Redesigning a nanobody against a Chloroflexota response regulator

The starting design is a nanobody that rests all three of its binding loops, the CDRs, on a response regulator transcription factor from a Chloroflexota bacterium. The structures and binding effects described here may be plausible, but all are computed and none is measured.

Target: MHRILVVGERPEDVQALGSRLSSLGYEAAASSSEVTLALRAVIAFKPDVVIFNTEPGDGSKETFRLLERVSQLPIIVQGDDNSGDEMVAYLDEGAVGYVPKTATPTLLSARIAAIMRRSPQQLETGVIRAGNVTLDLERRHIHKNGSRVPLTPTEFKLLRTLAEHSGRPCSQKFLLQRVWGEDFVSCTHYLRLYMGYLRQKLEDDPKKPRLLVTDWGHGYRLIADYSRVAAPALQPAAQAAIA

Starting nanobody: QVQLVESGGGSVQAGGSLRLSCAASGNTFWIYAMGWFRQAPGKEREGVAALDRFGGTPYYADSVKGRFTVSLDNAKNTVYLQMNSLKPEDTALYYCAADQIYFFKRGLNPEFYEYWGQGTQVTVSA

Backbone model:
């Protein structure tokens, strides 16, 4: 049974959401999103996922940033930003998903289940290689030519999704659903933007991608050597010889 | 940040009644639960009754069901314990407790309450 902590700025609203999640079979708790109270709740309840119910304004973003850094938990943001600007901001700060406040309990449950399936502890262990790039799923590290490349959580999630289907096209709809959620399957400009970010960091020439290619009309694909080698077998000396 | 002050304790003969009150002050906006615990000399603190601010069924210890009633006045941030048909074994120091984290099956576990009053003595003579 997964433990879900709901935090926000309106006590009755966050308790109501927690009650709905409890009726779906989750173990649930609720608290203020204020950092001191939220961290107390994390320590006391030990949740698997946090749902961060936002209100408009910079205060919620600051609180999210602090909580994300200290808790090390997957955080799904719940907000009502139809423009997408707040959604992108939260995803860039490390949110693992963004759902509308109007989301049904069924939609929210499906999103939680998807996040739980993608946990590094619930995914295959080891290292995935794509040319001169390696993805270390256990450490959540990306290496290019043996040197670590920092990725934002959203960039890592996008790259991991592509790596799990390496050699096969991933449609824009599929990628948007897996990385940003079902409600954002039409937001193709976010996907294009993040593919650009990944290419800048990982391609030798971002204007002529060899690893992260566009499949015209079908989406994107990671061109990879699918050798799955245990992390000890992919020692830095071996990777440096390949690079 | 939350302060709790109990009142209404005292001495009563078996079969009598008392009503305890506990007023919360400070950062009360985020209180989700309030309740009553008691501790007799030489015994562990035990839960008596509790309820959640935004609905739900109150929790009662088996030993007090049907005799005690817990209620909450949200406007006054005050929890009450109406104690009827008192028995000598109800003699204890009664503590008010509150918490700003809502647990959806908290029960009467004292570990889930962060804030505590200083207690009010209830003495029931035979």
């Amino acid at each position: 049974m997964h433990r879900i902590l709901v935090v926000g700025e309106r006590p009755e609203d966050v308790q109501a959401l927690g009650s709905r999640l409890s009726s779906l079979g989750y173990e649930a708790a609720a608290s203020s999103s204020e950092v001191t109270l939220a961290l107390r709740a994390v320590i006391a309840f030990k949740p698997d996922v946090v749902i961060f119910n936002t209100e408009p304004g910079d205060g919620s973003k600051e609180t999210f940033r602090l909580l994300e850094r200290v808790s090390q938990l997957p955080i799904i943001v719940q907000g009502d930003d139809n423009s997408g600007d707040e959604m992108v901001a939260y995803l860039d700060e490390g949110a693992v998903g963004y759902v509308p406040k109007t989301a049904t309990p069924t939609l929210l449950s499906a999103r939680i289940a998807a996040i739980m399936r993608r946990s590094p502890q619930q995914l295959e262990t080891g290292v995935i290689r794509a040319g001169n790039v390696t993805l270390d799923l256990e450490r959540r590290h990306i290496h290019k030519n043996g040197s670590r490349v920092p990725l934002t959580p959203t960039e890592f999630k996008l790259l991991r999704t592509l790596a799990e289907h390496s050699g096969r096209p991933c449609s824009q709809k599929f990628l948007l659903q897996r990385v940003w959620g079902e409600d954002f399957v039409s937001c193709t400009h976010y996907l294009r933007l993040y593919m650009g970010y990944l290419r800048q960091k990982l391609e030798d020439d971002p204007k002529k991608p060899r690893l992260l290619v566009t499949d015209w009309g079908h989406g994107y694909r990671l061109i990879a050597d699918y050798s799955r080698v245990a992390a000890p077998a992919l020692q830095p000396a071996a990777q440096a010889a390949i690079a | 940040q939350v302060q709790l002050v109990e009142s209404g304790g005292g001495s009563v003969q078996a079969g009598g009644s008392l009503r305890l009150s506990c007023a919360a002050s400070g950062n009360t906006f985020w209180i989700y639960a309030m309740g009553w615990f008691r501790q007799a000399p030489g015994k562990e603190r035990e839960g008596v009754a509790a309820l959640d601010r935004f609905g739900g069924t109150p929790y009662y210890a088996d030993s007090v069901k049907g005799r005690f009633t817990v209620s909450l006045d949200n406007a006054k941030n005050t929890v009450y314990l109406q104690m009827n048909s008192l028995k000598p074994e109800d003699t204890a120091l009664y503590y008010c407790a509150a918490d700003q984290i809502y647990f959806f099956k908290r029960g009467l576990n004292p570990e889930f309450y962060e804030y505590w009053g200083q207690g009010t003595q209830v003495t029931v003579s035979a």

Numbering is sequential along each chain and follows no antibody scheme. The site consists of two target helices and a neighbouring strand. CDR1 and CDR2 gather around target Pro11 and Gln15 on the first helix. CDR3 makes backbone hydrogen bonds to the strand at Ala28 and Ala30 and reaches the second helix, where binder Asp99 and Glu114 form salt bridges with target Arg40. Each round alters the baseline, meaning the best design so far.

Round 1. Binder Tyr32 and Phe54 both touch target Pro11 and Gln15, and Tyr32 hydrogen-bonds to the Pro11 backbone. What do Y32L and F54Y do together?

Result: The design is predicted to bind far better and becomes the baseline. Leu32 gives up the Pro11 hydrogen bond but reaches target Ala30 and bonds to Gln15 through its backbone, while Tyr54 packs much as phenylalanine did. Leucine may fit this largely nonpolar spot better, though neither substitution can be credited alone.

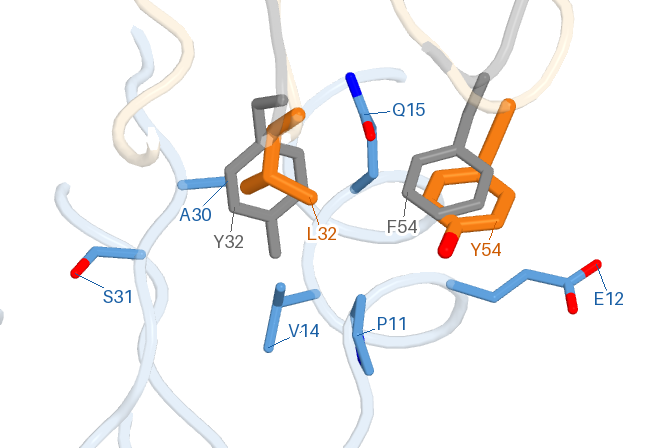
Y32L and F54Y, with old side chains gray, new ones orange, and target residues including Pro11, Gln15 and Ala30 blue. Dashes in these pictures mark polar contacts in a single prediction; some don't hold up in repeat predictions, and the text doesn't count them.

Round 2. Binder Ile101 lies against target Leu37, Arg40 and Ala41, and binder Tyr54 against Pro11, Glu12 and Gln15. How does I101T fare alongside the reversal Y54F?

Result: The pair is far inferior by the score and is dropped. Phe54 keeps the same neighbours, but Thr101 retains only Ala41, and the Asp99 salt bridge disappears. Threonine is probably too small and polar for this helix face.

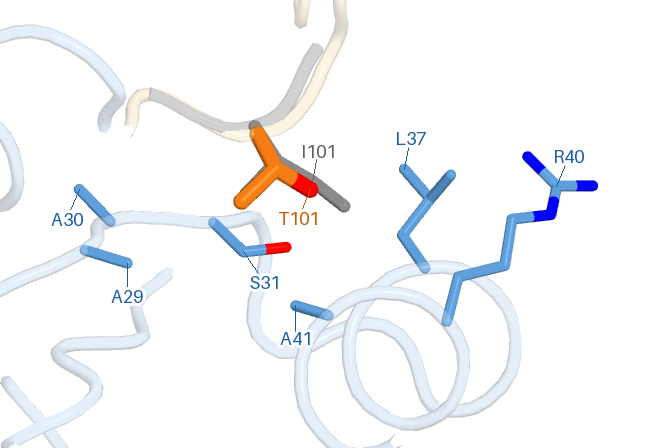
I101T beside target Leu37, Arg40 and Ala41.

Round 3. Binder Tyr102 holds target Ala30 backbone to backbone. What happens when Y102D replaces its ring with a short acid?

Result: A stronger binder is expected, and Asp102 joins the baseline. It keeps the Ala30 bond and adds a hydrogen bond to target Gln15, as do the backbones of binder Arg53 and Tyr54. Satisfying the polar Gln15 seems to outweigh a lost backbone bond between binder Phe104 and target Ala28.

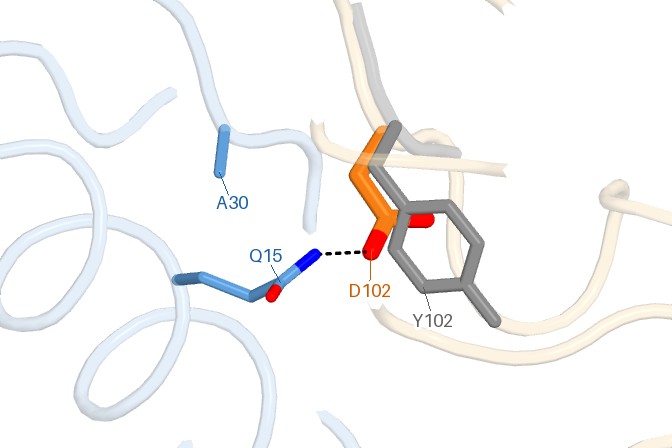
Y102D with target Gln15 and Ala30.

Round 4. Binder Asp52 also rests against target Gln15. Does removing its charge with D52A matter?

Result: Predicted binding is about the same, so Asp52 stays. Alanine still touches Gln15, suggesting that this contact does not need the acid.

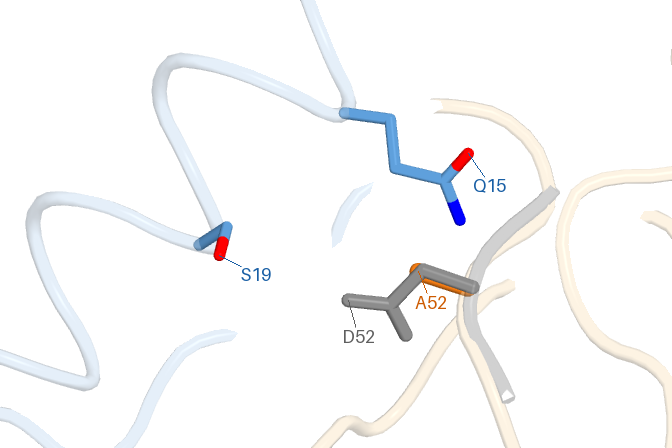
D52A near target Gln15 and Ser19.

Round 5. Binder Gln100 leans on target Leu37. What comes of placing a nonpolar valine there with Q100V?

Result: The variant is predicted to bind far worse and is set aside. Val100 only grazes target Ala30, Ser31 and Leu37. A short side chain that branches near the backbone may lack glutamine's reach and flexibility.

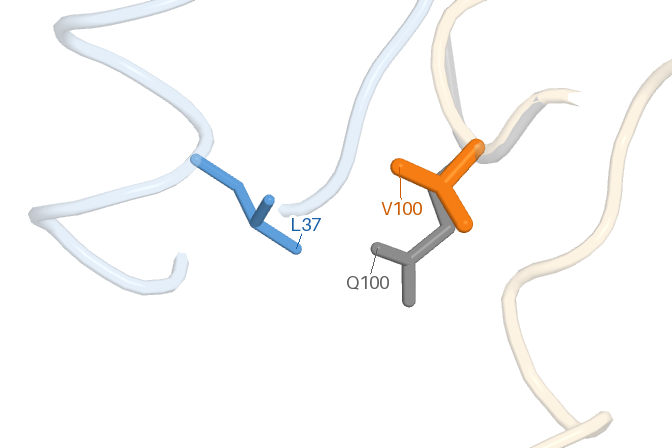
Q100V next to target Leu37.

Round 6. Binder Trp30 spreads across target Gly8 through Pro11, Val14, Ser31 and Ser32. How does another aromatic, introduced by W30Y, compare?

Result: It is inferior by the score, and tryptophan remains. Tyr30 touches only Ser32, probably because its single ring cannot span the loop, helix and strand that meet here.

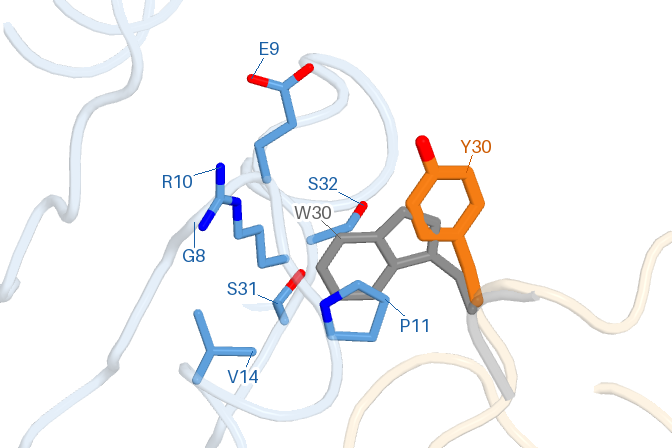
W30Y among target Gly8 through Pro11, Val14, Ser31 and Ser32.

Round 7. Binder Phe29 touches target Pro11, while binder Gly55 and Asn109 have no lasting target contact. What follows from F29R, G55I and N109I?

Result: This design is predicted to bind better, and all three substitutions enter the baseline. Ile55 settles against target Gln15 and Ala16 and bonds to Gln15 through its backbone, although binder Leu32 and Tyr54 lose their packing against Gln15. Arg29 still meets Pro11, and Ile109 stays off the interface. The surface added by Ile55 is a plausible cause, but it is not tested alone.

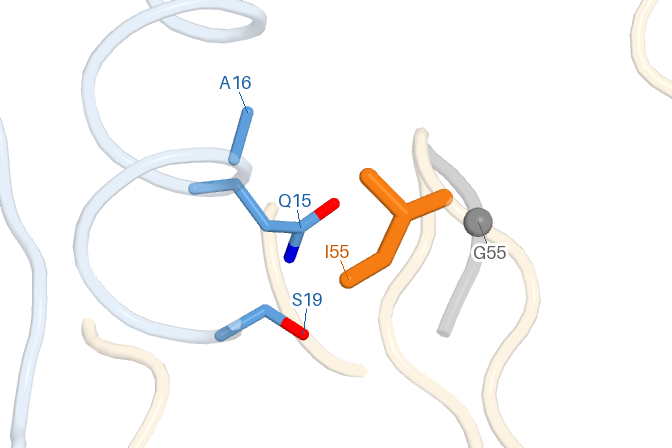
G55I beside target Gln15, Ala16 and Ser19.

Round 8. Binder Asp102 bonds to target Gln15 and Ala30, and binder Phe103 covers Ala29, Ala44 and Phe45. What if D102Y and F103Y make both tyrosine?

Result: The expected binder is weaker, so the baseline holds. Tyr103 loses Ala44, and both Tyr102 and binder Ile55 lack their bonds to Gln15, though Phe104 regains its bond to target Ala28. Round 3 points to losing aspartate as the likely cost.

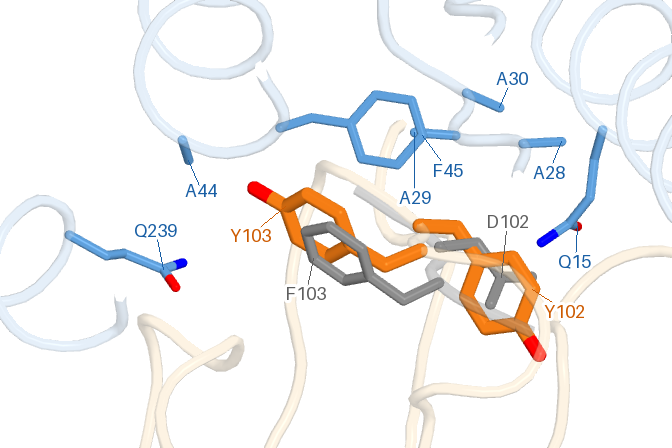
D102Y and F103Y near target Gln15, Ala30, Ala44 and Phe45, with the old binder laid onto the new pose.

Round 9. Binder Ile101 now nestles among target Ser31, Leu37, Arg40 and Ala41. What is the effect of I101P?

Result: Predicted binding is far worse, and isoleucine is kept. Pro101 touches only Ala41, and binder Glu114 loses its salt bridge to Arg40. Proline likely underfills the space and may also distort the loop.

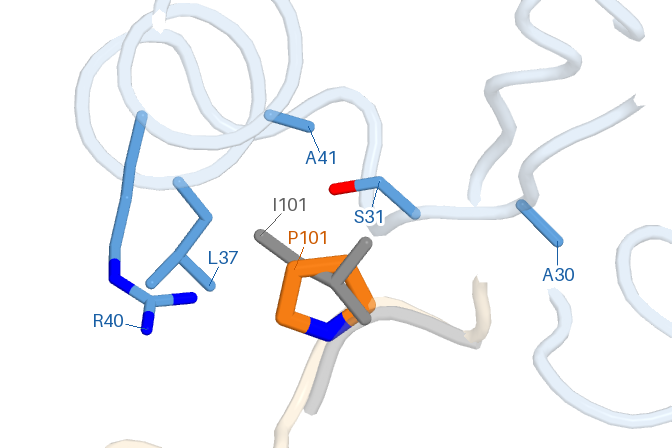
I101P with target Ser31, Leu37, Arg40 and Ala41.

Round 10. Binder Phe103 sits on target Ala29, Ala44 and Phe45. What does F103Y do by itself?

Result: The two designs are about level by the score, and Phe103 stays. Tyr103 loses Ala44 but keeps the other contacts, so the hydroxyl appears tolerable. This supports blaming D102Y in round 8.

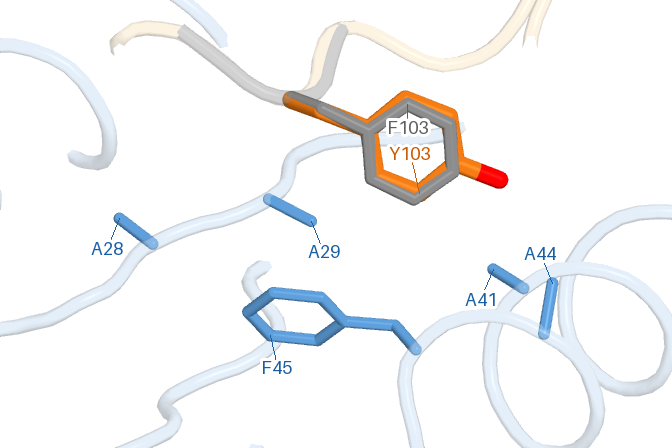
F103Y beside target Ala29, Ala44 and Phe45.

Round 11. Binder Trp30 covers the patch between target Gly8 and Ser32, while binder Tyr54 touches Pro11 and Glu12 and bonds to Gln15. How do amides serve in place of these rings, through W30N and Y54Q?

Result: A far weaker binder is expected, and neither is retained. Gln54 preserves tyrosine's contacts, but Asn30 has no stable hold on the target, and binder Arg29, Asp52 and Arg53 lose contacts too. The missing tryptophan is the likelier cause.

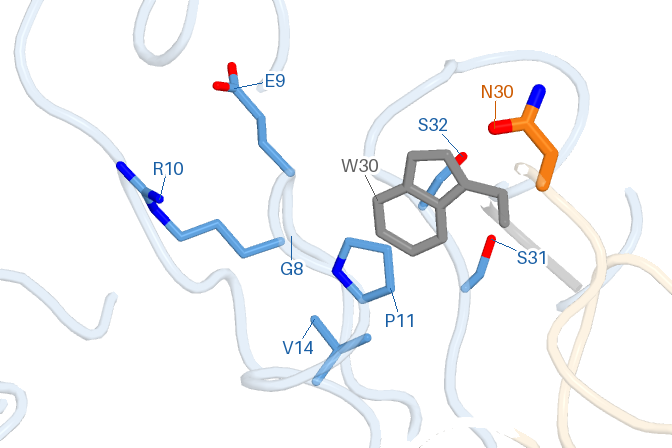
W30N with target Gly8 through Pro11, Ser31 and Ser32.

Round 12. Binder Leu32 touches target Pro11 and Ala30, Asp99 pairs with target Arg40, and Ile101 fits against the second helix. Where do L32Q, D99P and I101F lead?

Result: The combination is far inferior by the score and is discarded. No reliable placement of the nanobody emerges, so contacts cannot explain the loss or assign it to one substitution.

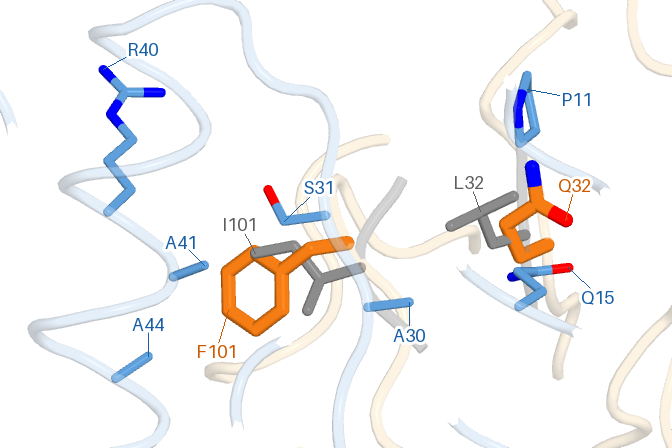
L32Q and I101F with target Pro11, Gln15, Arg40 and Ala41.

Round 13. Binder Ile101 touches target Leu37 and Arg40 among others, Asp102 bonds to target Gln15, and Lys105 bonds to the backbone of target Ser22. What about I101W, D102I and K105Q?

Result: The design is predicted to bind far worse, leaving the baseline unchanged. Trp101 shifts from Leu37 and Arg40 toward target Ala29, Ala44 and Phe45. Ile102 loses the Gln15 bond, as do binder Arg53 and Ile55, while Gln105 bonds to target Ser22, Tyr26 and Ala28. The new contacts apparently cannot replace the old, though each substitution's share is unknown.

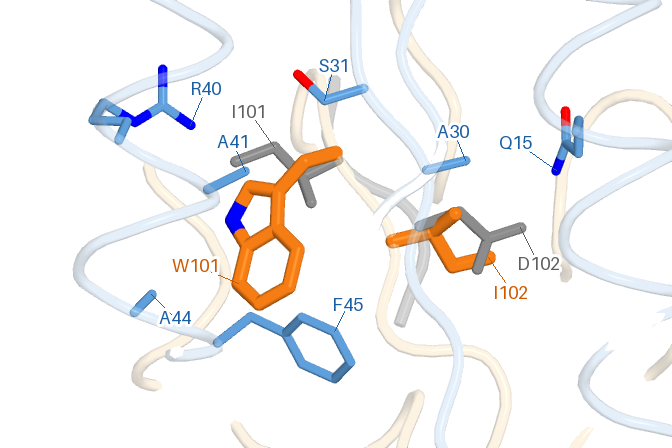
I101W and D102I near target Gln15, Ala30, Arg40 and Phe45.

Round 14. Binder Leu32 lies against target Pro11 and Ala30, with a backbone bond to Gln15. How does L32Q behave alone?

Result: It is expected to be a much weaker binder, so leucine stays. Gln32 gains another hydrogen bond to Gln15 but loses Ala30, and binder Arg29 slips off Pro11. The extra bond probably does not repay putting a polar amide into nonpolar surroundings.

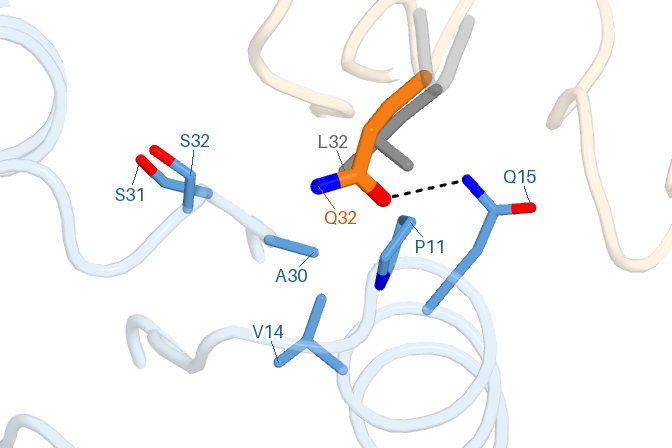
L32Q among target Pro11, Val14, Gln15 and Ala30.

Round 15. Binder Arg29 and Tyr54 touch target Pro11, and binder Phe104 lies between the first helix and the strand. What do the conservative substitutions R29K, Y54F and F104Y change?

Result: Predicted binding hardly moves, and the baseline stands. The old contacts persist, and Tyr104 adds hydrogen bonds to the backbone of target Gln15 and Ser19, perhaps merely replacing bonds to water. The apparent tolerance of Y54F suggests that Y32L drives round 1 and I101T round 2.

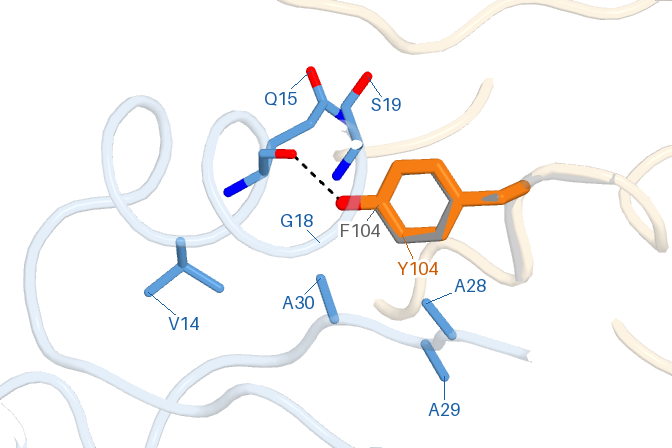
F104Y with target Gln15, Gly18, Ser19 and Ala28 through Ala30.

Round 16. Binder Ile55 rests on target Gln15 and Ala16, and binder Gln100 on Leu37. How do I55M and Q100I perform?

Result: They are inferior by the score and are not kept. Both new residues preserve those contacts, but binder Ile101 loses Leu37. As with valine, branching near the backbone at position 100 may be unwelcome, although I55M could contribute.

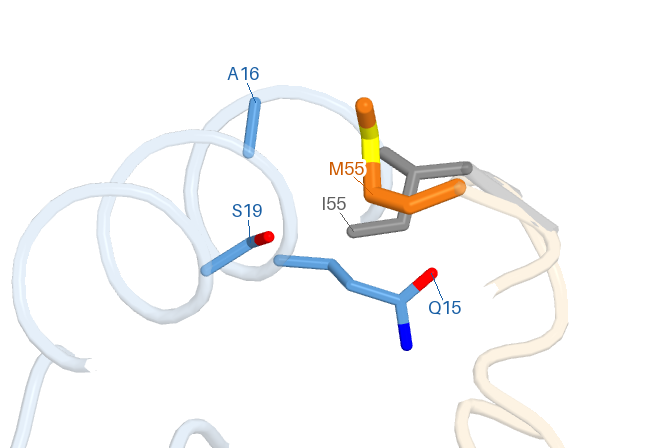
I55M beside target Gln15, Ala16 and Ser19.

Round 17. Binder Thr57 brushes target Ser19, Gln100 meets target Leu37, and Phe112 skims target Arg40 and Ala44. What happens with T57D, Q100W and F112Y?

Result: The variant is predicted to bind worse and is dropped. Asp57 bonds to Ser19, Trp100 covers Leu37, Arg40 and Ala41, and Tyr112 makes no lasting contact. Meanwhile binder Asp99 loses its salt bridge and Ile101 loses target Ser31 and Leu37, so the bulky tryptophan may be displacing useful neighbours.

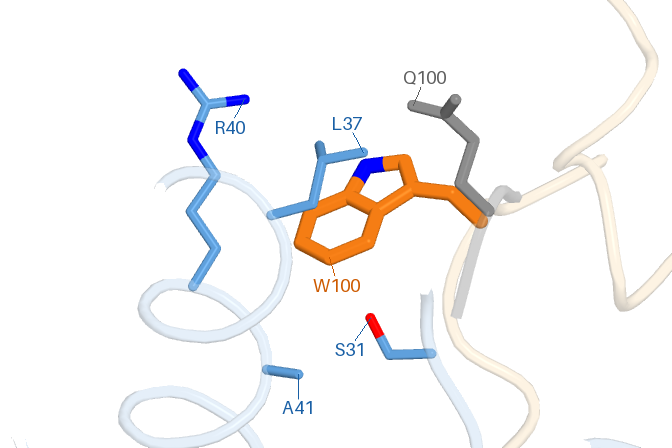
Q100W near target Ser31, Leu37, Arg40 and Ala41.

The best design is the baseline from round 7, carrying F29R, Y32L, F54Y, G55I, Y102D and N109I. It is predicted to bind far better than the start, and its interface is modelled with confidence.

Final nanobody: QVQLVESGGGSVQAGGSLRLSCAASGNTRWILAMGWFRQAPGKEREGVAALDRYIGTPYYADSVKGRFTVSLDNAKNTVYLQMNSLKPEDTALYYCAADQIDFFKRGLIPEFYEYWGQGTQVTVSA

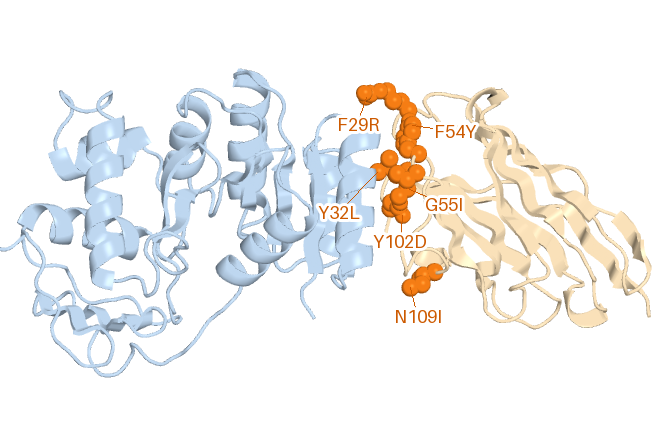
The whole final complex, with the target pale blue, the binder pale orange and side chains that differ from the start as orange spheres.

Against this target, the predictions favor closely fitted nonpolar side chains at three binder positions: a broad tryptophan at 30 beside target Gly8 through Pro11, leucine at 32 between target Pro11 and Ala30, and isoleucine at 101 against target Leu37, Arg40 and Ala41. They also favor aspartate at 102, which joins the CDR2 backbone in hydrogen-bonding to target Gln15, and a slender glutamine at 100. Isoleucine at 55 may help by covering target Ala16.

The best model also retains aromatic rings at binder 103 and 104, backbone pairing with target Ala30, and acids at binder 99 and 114 facing target Arg40. Binder position 52 accepts alanine, and 29, 54, 103 and 104 appear to accept close chemical relatives. The predictions argue against shrinking Trp30, making Leu32 polar, reshaping Ile101, or trading Gln100 or Asp102 for a more hydrophobic residue, even when the replacement brings new contacts of its own.